# A minibinder against the helical face of 2-hydroxymuconate tautomerase

The target is 2-hydroxymuconate tautomerase, an enzyme from Pseudomonadota. The site consists of two helices and their adjoining loops, where a largely nonpolar patch is bordered by charged residues. An 81-residue minibinder meets it mainly through three strands and nearby loops.

Target sequence: MPGITLKISGEPNAELVRRVVPAITALTCEVLEKRPDQTVVVLDFVPHAHWFIHGRSLVEHGLNAFRLEVTVTDETNTKTQKARFHREAYGLLAELIGDLHAHSNVHVIDCRAGAYGYGGVTQEYRYQRG

Starting binder sequence: SNDTDVLYVDIDKYRFVIVVSKKGTRIYVMGPRTPAAAGKDYDRLVYKYANDLKRILDKMGYSIIVTQEEDGNVTYRAWPQ

The two are predicted to dock like this:
């Protein structure tokens, strides 16, 4: 079950959400080989004045940014899959958001199966059942 | 950017997510299973459903061409009408 947390600089933008959510879901499922019906996206907008790079706000930089975090079960994705995901996720979000600060970032977080889950049970429990 | 749009089309058990830009077109296929479990060649599914995609995208104001090359590779391009 991949959990996706995405922060995008700026004010809430429903049209951007409409484009970003299906695209990032599809990319994650293709590149990291995850089930669409188990992929969760939580998306948030953070004002430019509250996002700092080099101690300066994005208002001062005159640019946009994103932070993408994807939690996956440890040992289910290779370094090659992760490298492809870093490249393609950045490229996709650069196209959809535009005018990105180069410090926009992607984190693929390996989580031990016993340390996370959904529906009140761990991923470890689900794998052992089957 | 403003020049890139994202469309999605449901056909049978699949959702086709189509990223359309002046730089090119990328199509992802999301089925009931992961891409790896489906044999990892979603371009063949795009070709299989090419006529349905053309018909549906036309109603959405988009054109699409899907071509299978002599080597078996599938290429495609979508654009706004």
């Amino acid at each position: 079950m991949p959990g996706i947390t995405l922060k995008i600089s700026g004010e809430p933008n429903a049209e951007l959400v409409r484009r970003v959510v299906p695209a990032i879901t599809a990319l994650t499922c293709e590149v990291l080989e995850k089930r669409p019906d188990q992929t969760v996206v939580v998306l948030d907008f953070v004002p430019h004045a509250h996002w700092f790079i080099h101690g300066r706000s994005l208002v001062e930089h005159g640019l946009n940014a994103f932070r993408l975090e994807v939690t996956v079960t440890d040992e289910t994705n290779t370094k090659t899959q992760k490298a492809r995901f870093h490249r393609e996720a950045y490229g996709l979000l650069a196209e959809l958001i535009g005018d990105l600060h180069a410090h926009s970032n992607v984190h693929v977080i390996d989580c031990r199966a016993g340390a996370y889950g959904y529906g009140g049970v761990t991923q470890e429990y689900r794998y052992q059942r089957g | 950017s403003n020049d890139t749009d994202v469309l999605y089309v449901d056909i049978d058990k699949y959702r086709f997510v189509i990223v359309v830009s002046k730089k090119g077109t990328r199509i992802y296929v999301m089925g009931p299973r992961t891409p790896a479990a489906a044999g990892k060649d979603y371009d063949r599914l795009v070709y299989k459903y090419a006529n349905d995609l053309k018909r549906i995208l036309d109603k959405m104001g988009y054109s699409i061409i899907v071509t299978q090359e002599e080597d078996g590779n599938v290429t495609y391009r979508a654009w706004p009408q």

All structures and effects on binding described here are computed, not measured. Each step is compared with the parent sequence, meaning the best design up to that point, and its replacements are carried forward only if the variant ranks higher.

## The sheet and the amino-terminal loop

Step 1 changes valine 17 to leucine in the binder's second strand. Bearing this replacement, the binder is predicted to bind far less strongly. Val17 rests against the target's Pro22 and Ala26, whereas the leucine variant cannot be placed reliably on the target. The sheet probably lies too close to the helix here to admit a longer side chain.

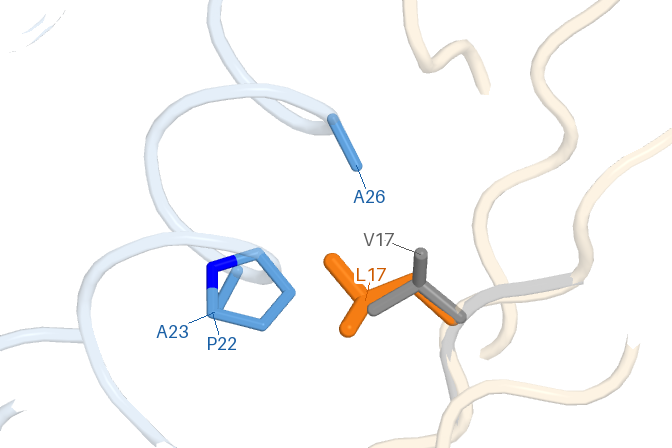
Valine 17 to leucine, overlaid on the parent pose, with the old side chain gray, the new one orange, and target Pro22, Ala23 and Ala26 blue. The close-ups each come from a single predicted structure, whose polar contacts are dashed; a bond that most other predictions lack is treated as absent in the text.

Step 2 changes aspartate 5 to glutamate in the first strand. The sequence containing it binds with about the same modelled tightness. Asp5 forms a salt bridge with target Arg18, close to the like charge of Glu15. The longer glutamate keeps both relationships and also reaches target Arg19, without evident benefit.

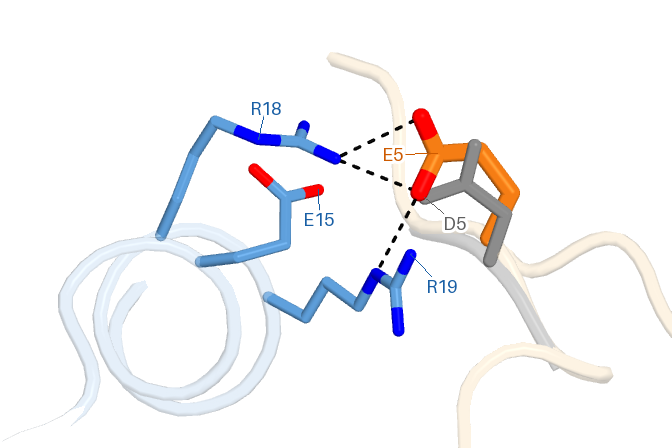
Aspartate 5 to glutamate, beside target Glu15, Arg18 and Arg19.

Step 3 combines valine 19 to tyrosine in the second strand with tyrosine 28 to methionine in the third. With this pair, the predicted association deteriorates sharply. In the parent sequence, Val19 only grazes target Glu95, while Tyr28 covers target Ala26, Leu27 and Glu30. The variant has no dependable binding geometry. Crowding at position 19, loss of the broad ring at 28, or both could be responsible.

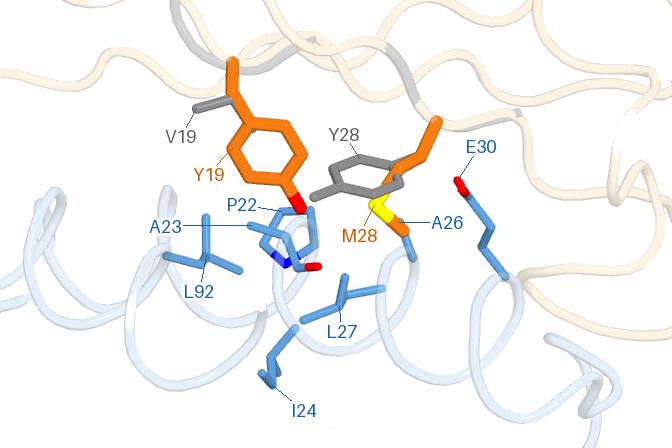
Valine 19 to tyrosine and tyrosine 28 to methionine, overlaid on the parent pose near target Ala23, Ala26, Leu27, Glu30 and Leu92.

Step 4 changes serine 1 to lysine at the binder's amino terminus. The variant's computed affinity comes out even with that of the parent sequence. Ser1 makes hydrogen bonds involving the backbone with target Arg19, Glu95 and Leu96. Lysine exchanges these for a salt bridge with target Asp99, apparently a trade of similar value.

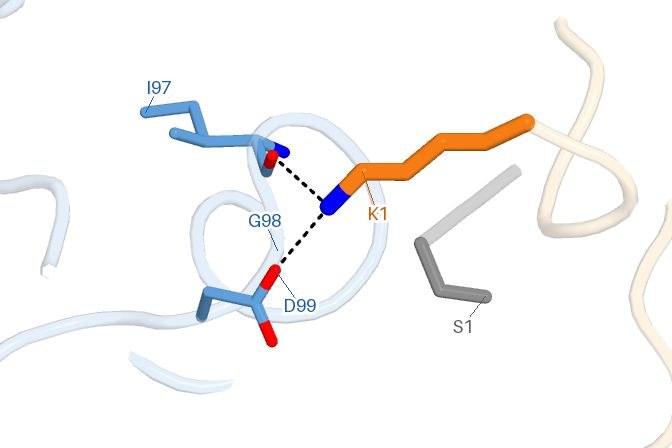
Serine 1 to lysine near target Ile97, Gly98 and Asp99, with the old binder overlaid on the new pose.

Step 5 changes tyrosine 8 to valine in the first strand. Bearing valine, the binder is expected to bind far more strongly, and this variant becomes the parent sequence. Both side chains lie against target Pro22, while elsewhere binder Met30 gains contact with target Cys29. A compact, β-branched residue suits a strand and may let the sheet settle better against the helix, although the contacts alone hardly explain so large an effect.

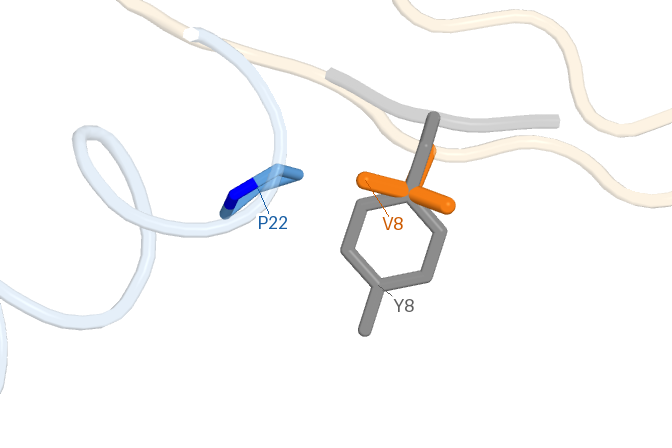
Tyrosine 8 to valine, beside target Pro22.

## The amino-terminal edge and the target's arginines

Step 6 pairs asparagine 2 to glutamine in the opening loop with aspartate 5 to tyrosine. The sequence containing both is predicted to bind more loosely. Neither residue at position 2 holds a lasting contact with the target. Tyr5 holds none either, forfeiting the aspartate's salt bridge to target Arg18. That loss is the likelier cause, though the two replacements are not separated.

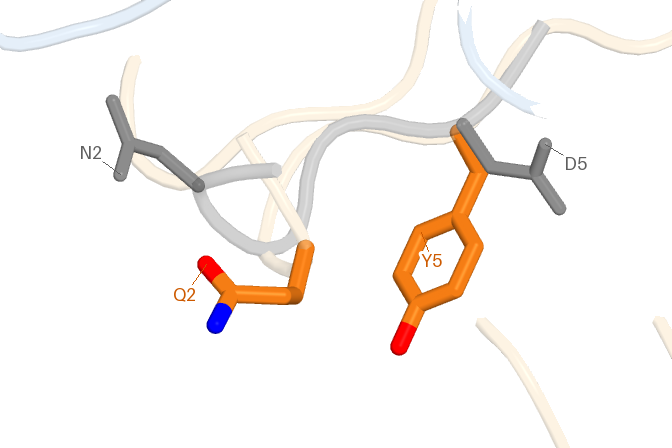
Asparagine 2 to glutamine and aspartate 5 to tyrosine, with the old binder overlaid on the new pose and no target residue near enough to draw.

Step 7 combines threonine 4 to tryptophan, just before the first strand, with valine 17 to phenylalanine. With these replacements, the modelled association deteriorates severely, and no convincing complex emerges. In the parent sequence, Thr4 has a backbone hydrogen bond with target Arg19, hydrogen-bonds to Glu95, and nestles against Glu95 and Leu96. Val17 faces target Pro22 and Ala26. A large ring could plausibly disrupt either fit.

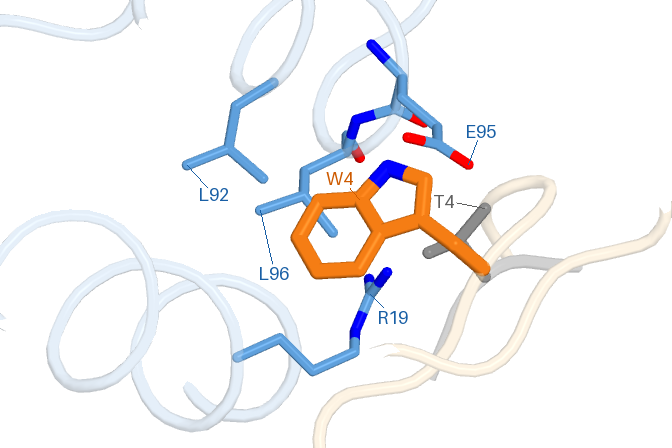
Threonine 4 to tryptophan, overlaid on the parent pose among target Arg19, Leu92, Glu95 and Leu96.

Step 8 changes serine 1 to leucine and threonine 4 to histidine. The variant's predicted affinity falls behind that of the parent sequence. Ser1, which now lies against target Ile97, gives way to a leucine that only brushes Arg19. His4 keeps contact with target Leu96 but loses the hydrogen bonds to Arg19 and Glu95. Binder Asp5 gains a salt bridge to Arg19 and binder Val6 meets Leu96, apparently too little to compensate.

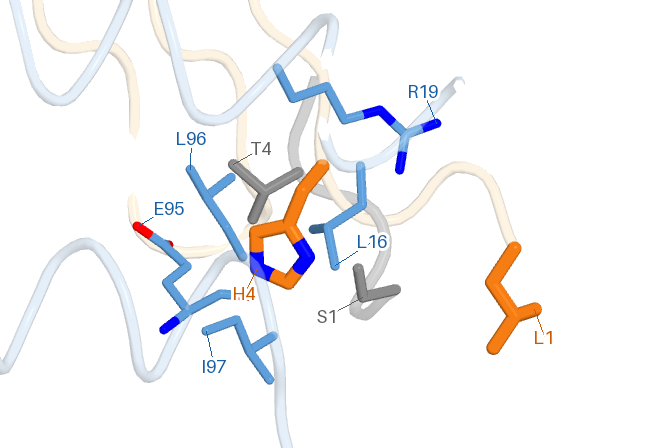
Serine 1 to leucine and threonine 4 to histidine, near target Arg19, Glu95, Leu96 and Ile97.

Step 9 changes serine 1 to isoleucine alone. Bearing it, the binder has essentially unchanged computed binding strength. Where serine leans on target Ile97, isoleucine forms a main-chain hydrogen bond with it and touches Glu15, Leu16 and Arg19. Binder Asn2 also engages target Arg19 and Glu95. Contacts at a mobile chain end may be worth little, which points toward position 4 as the source of the previous loss.

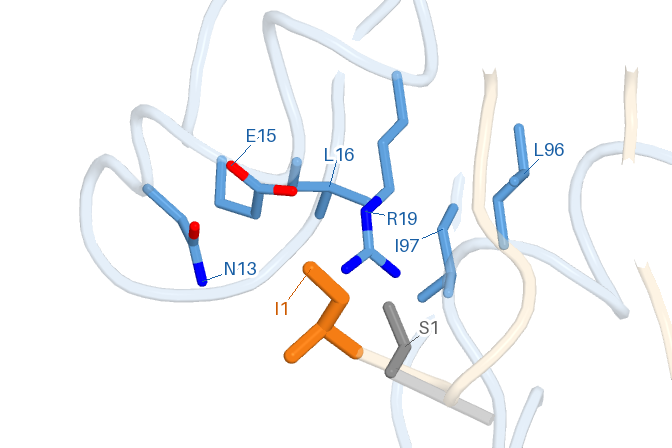
Serine 1 to isoleucine, beside target Glu15, Leu16, Arg19 and Ile97.

## The third strand and the loop beyond it

Step 10 changes threonine 34 to tryptophan in the loop after the third strand. The sequence containing it is modelled to bind about as tightly as before. Threonine sits against target Glu33, whereas tryptophan merely skims Arg35 and Pro36. The large ring seems to find no pocket in which to bury itself.

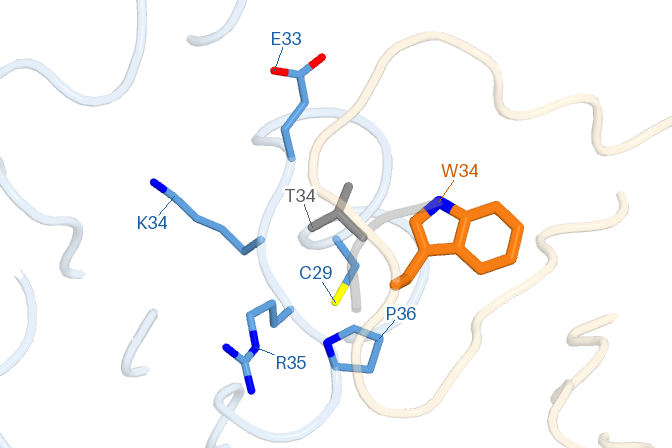
Threonine 34 to tryptophan, near target Glu33, Lys34, Arg35 and Pro36.

Step 11 changes methionine 30 to tryptophan in the third strand. With tryptophan, the predicted association weakens. Met30 fits among target Thr25, Ala26, Cys29 and Pro36, and Trp30 retains all but Cys29. A flexible chain probably follows this junction of helix and loop better than a rigid ring does.

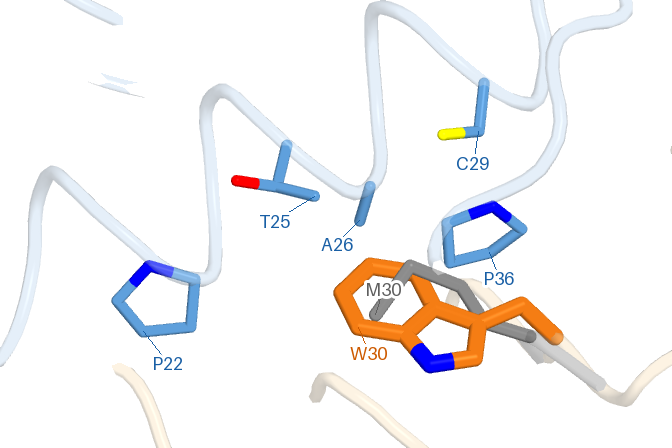
Methionine 30 to tryptophan, among target Thr25, Ala26, Cys29 and Pro36.

Step 12 pairs methionine 30 to tyrosine with arginine 33 to lysine in the following loop. Set against the parent sequence, the variant comes out behind in computed affinity. Tyr30 keeps target Ala26 and Pro36 but loses Thr25 and Cys29. Lys33, like the arginine, lies against target Arg35, though without the close approach of like charges, and binder Val6 gains target Pro22. The result fits a poor tolerance of rings at position 30, but the lysine may contribute.

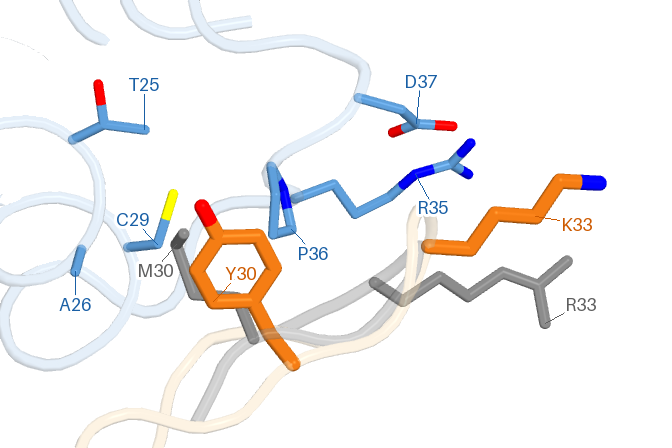
Methionine 30 to tyrosine and arginine 33 to lysine, near target Thr25, Ala26, Cys29, Arg35 and Pro36.

## The surface around target Arg19 and Glu95

Step 13 changes valine 6 to leucine in the first strand. Bearing leucine, the binder is predicted to bind much less strongly. Val6 has a backbone hydrogen bond with target Arg18 and fits against Arg19 and Ala23, while the variant finds no trustworthy placement. As at binder position 17, one extra carbon and a shifted branch point appear to be more than the space allows.

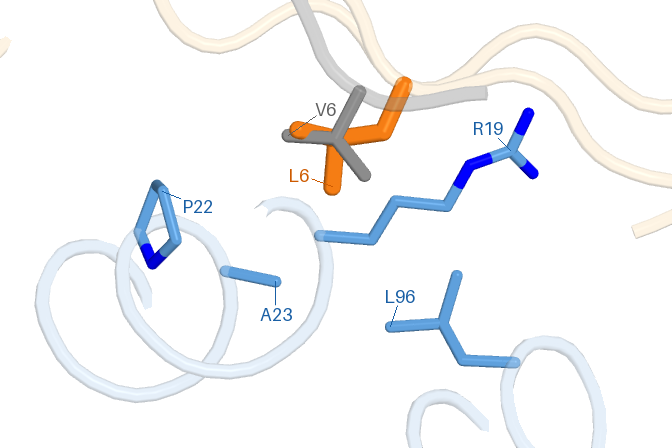
Valine 6 to leucine, with target Arg19, Pro22, Ala23 and Leu96.

Step 14 changes serine 21 to phenylalanine in the second strand. The resulting sequence is expected to bind with similar tightness. Serine's hydrogen bond to target Glu95 becomes a packing contact with the same residue, and binder Arg33 gains a salt bridge to target Asp37. This position seems to have room for a ring without rewarding it.

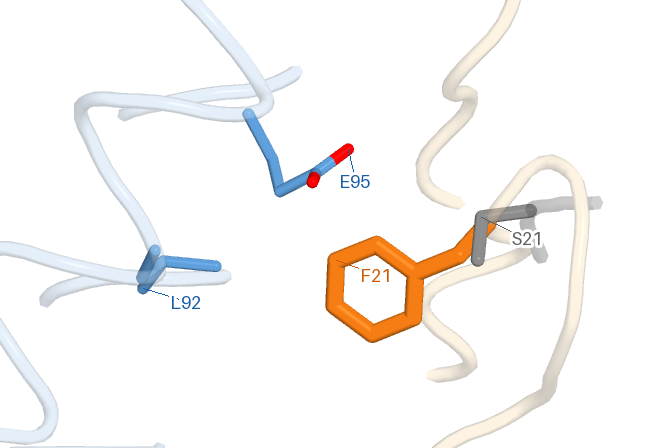
Serine 21 to phenylalanine, beside target Leu92 and Glu95.

Step 15 combines threonine 4 to glutamate with serine 21 to histidine. With both, the modelled association deteriorates. Glu4 preserves the backbone hydrogen bond with target Arg19 but leaves Glu95 and Leu96, and His21 touches Glu95 without serine's hydrogen bond. New salt bridges join binder Asp5, Arg26 and Arg33 to target Arg19, Glu95 and Asp37, respectively. They apparently cannot replace the lost packing and hydrogen bonds, though neither replacement is isolated.

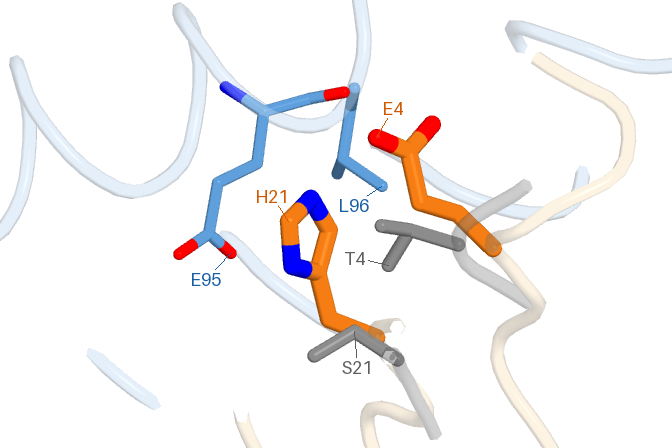
Threonine 4 to glutamate and serine 21 to histidine, near target Glu95 and Leu96.

Step 16 changes threonine 4 to tyrosine alone. The variant's predicted affinity trails that of the parent sequence. Tyrosine still lies against target Glu95 and Leu96 but lacks the hydrogen bonds to Arg19 and Glu95. Binder Asp5 gains a salt bridge to Arg19, while binder Arg33 loses its packing against target Arg35. Threonine's advantage probably lies in combining small size with hydrogen bonding.

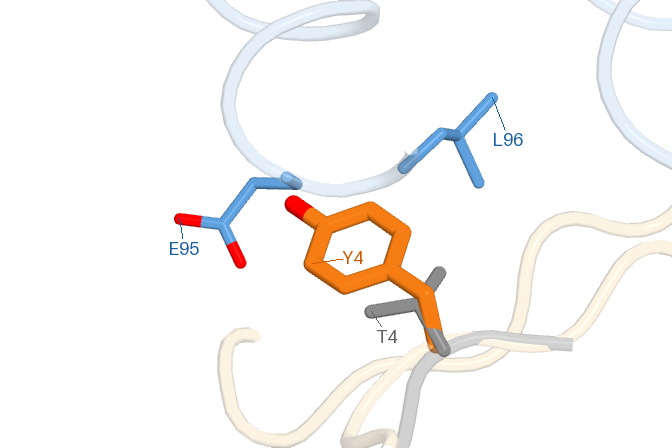
Threonine 4 to tyrosine, beside target Glu95 and Leu96.

## The target helix and its loop, from Ala23 to Asp37

Step 17 pairs valine 19 to isoleucine with methionine 30 to leucine. Bearing both, the binder keeps about the same computed binding strength. Val19 has no persistent contact in the parent sequence, and isoleucine just reaches target Ala23 and Leu92. Leu30 keeps target Ala26 and Pro36 but loses Thr25 and Cys29, while binder Pro35 meets target Lys34. Unless isoleucine masks a cost, the aromatic variants at position 30 probably suffer more from their shape than from losing Cys29.

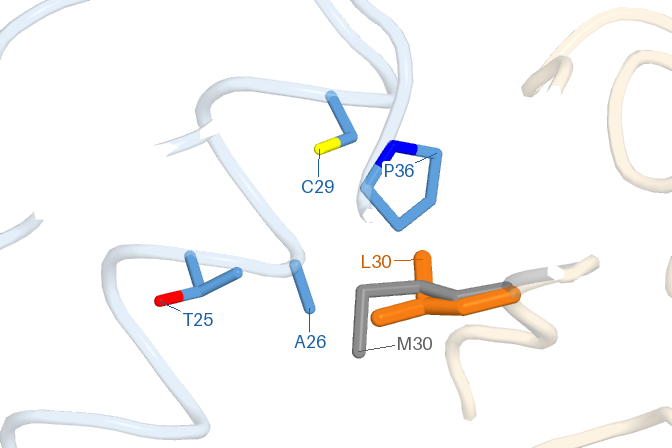
Methionine 30 to leucine, among target Thr25, Ala26, Cys29 and Pro36.

Step 18 changes tyrosine 42 to lysine in the binder's first helix. The sequence containing lysine is predicted to bind more tightly and becomes the parent sequence. A hydrogen bond to target Glu30 becomes a salt bridge, and this pairing of opposite charges plausibly explains the gain. Elsewhere, binder Val19 picks up target Leu92 and binder Met30 slips away from target Thr25.

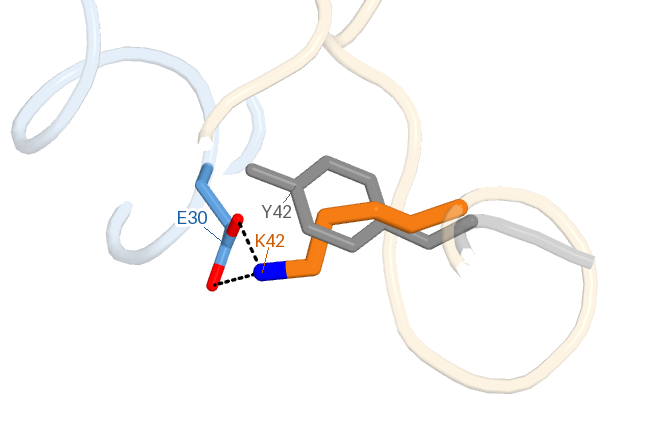
Tyrosine 42 to lysine, beside target Glu30.

Step 19 changes glycine 31 to lysine and proline 32 to alanine, just after the third strand. With these replacements, the modelled association improves, and both are kept. Neither original residue has a stable target contact. Lys31 only grazes target Pro36, but Ala32 forms a main-chain hydrogen bond with target Asp37. Binder Arg33 also gains a salt bridge to Asp37, and Met30 recovers target Thr25. Replacing proline frees a backbone NH, and replacing glycine restricts the loop's conformations, so either or both may help align the two loops.

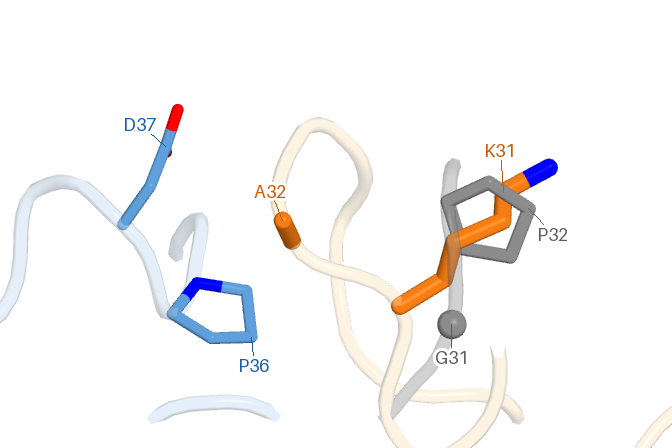
Glycine 31 to lysine and proline 32 to alanine near target Pro36 and Asp37, with the old binder overlaid on the new pose.

## The interface as a whole

The best design of the series carries tyrosine 8 to valine, glycine 31 to lysine, proline 32 to alanine and tyrosine 42 to lysine. It is predicted to bind far more strongly than the starting design.

Final binder sequence: SNDTDVLVVDIDKYRFVIVVSKKGTRIYVMKARTPAAAGKDKDRLVYKYANDLKRILDKMGYSIIVTQEEDGNVTYRAWPQ

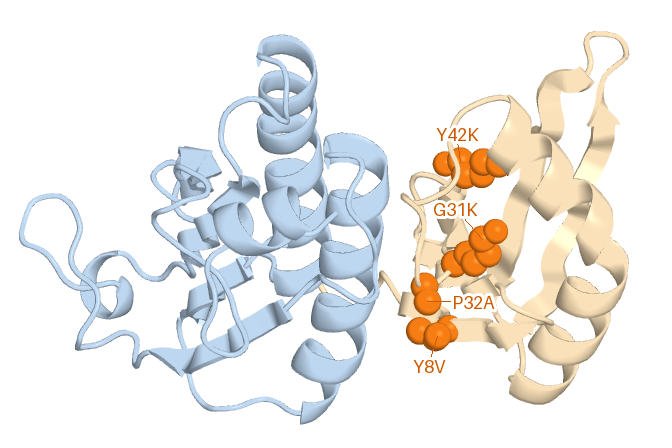
The final complex, with the target pale blue, the binder pale orange, and side chains that differ from the start as orange spheres.

The predictions favor a compact, nonpolar sheet surface over target Pro22, Ala23 and Ala26, with valine at binder positions 6, 8 and 17. Leucine at 6 or 17 and tyrosine at 8 are strongly disfavored. Beside this core, binder Tyr28 covers target Ala26, Leu27 and Glu30, although it is never varied alone. Position 30 appears to suit a nonaromatic hydrophobic chain, methionine or perhaps leucine.

Around the core, the predictions favor specific polar partners: binder Thr4 for target Arg19 and Glu95, an acidic residue at position 5 for target Arg18, and lysine at 42 for target Glu30. They also favor the binder's Lys31 and Ala32 as a pair, in a loop that meets target Asp37 through both its backbone and Arg33. Larger replacements at position 4 and aromatic rings at 30 are best avoided, while added bulk at positions 1, 21 and 34 is tolerated but brings no predicted gain.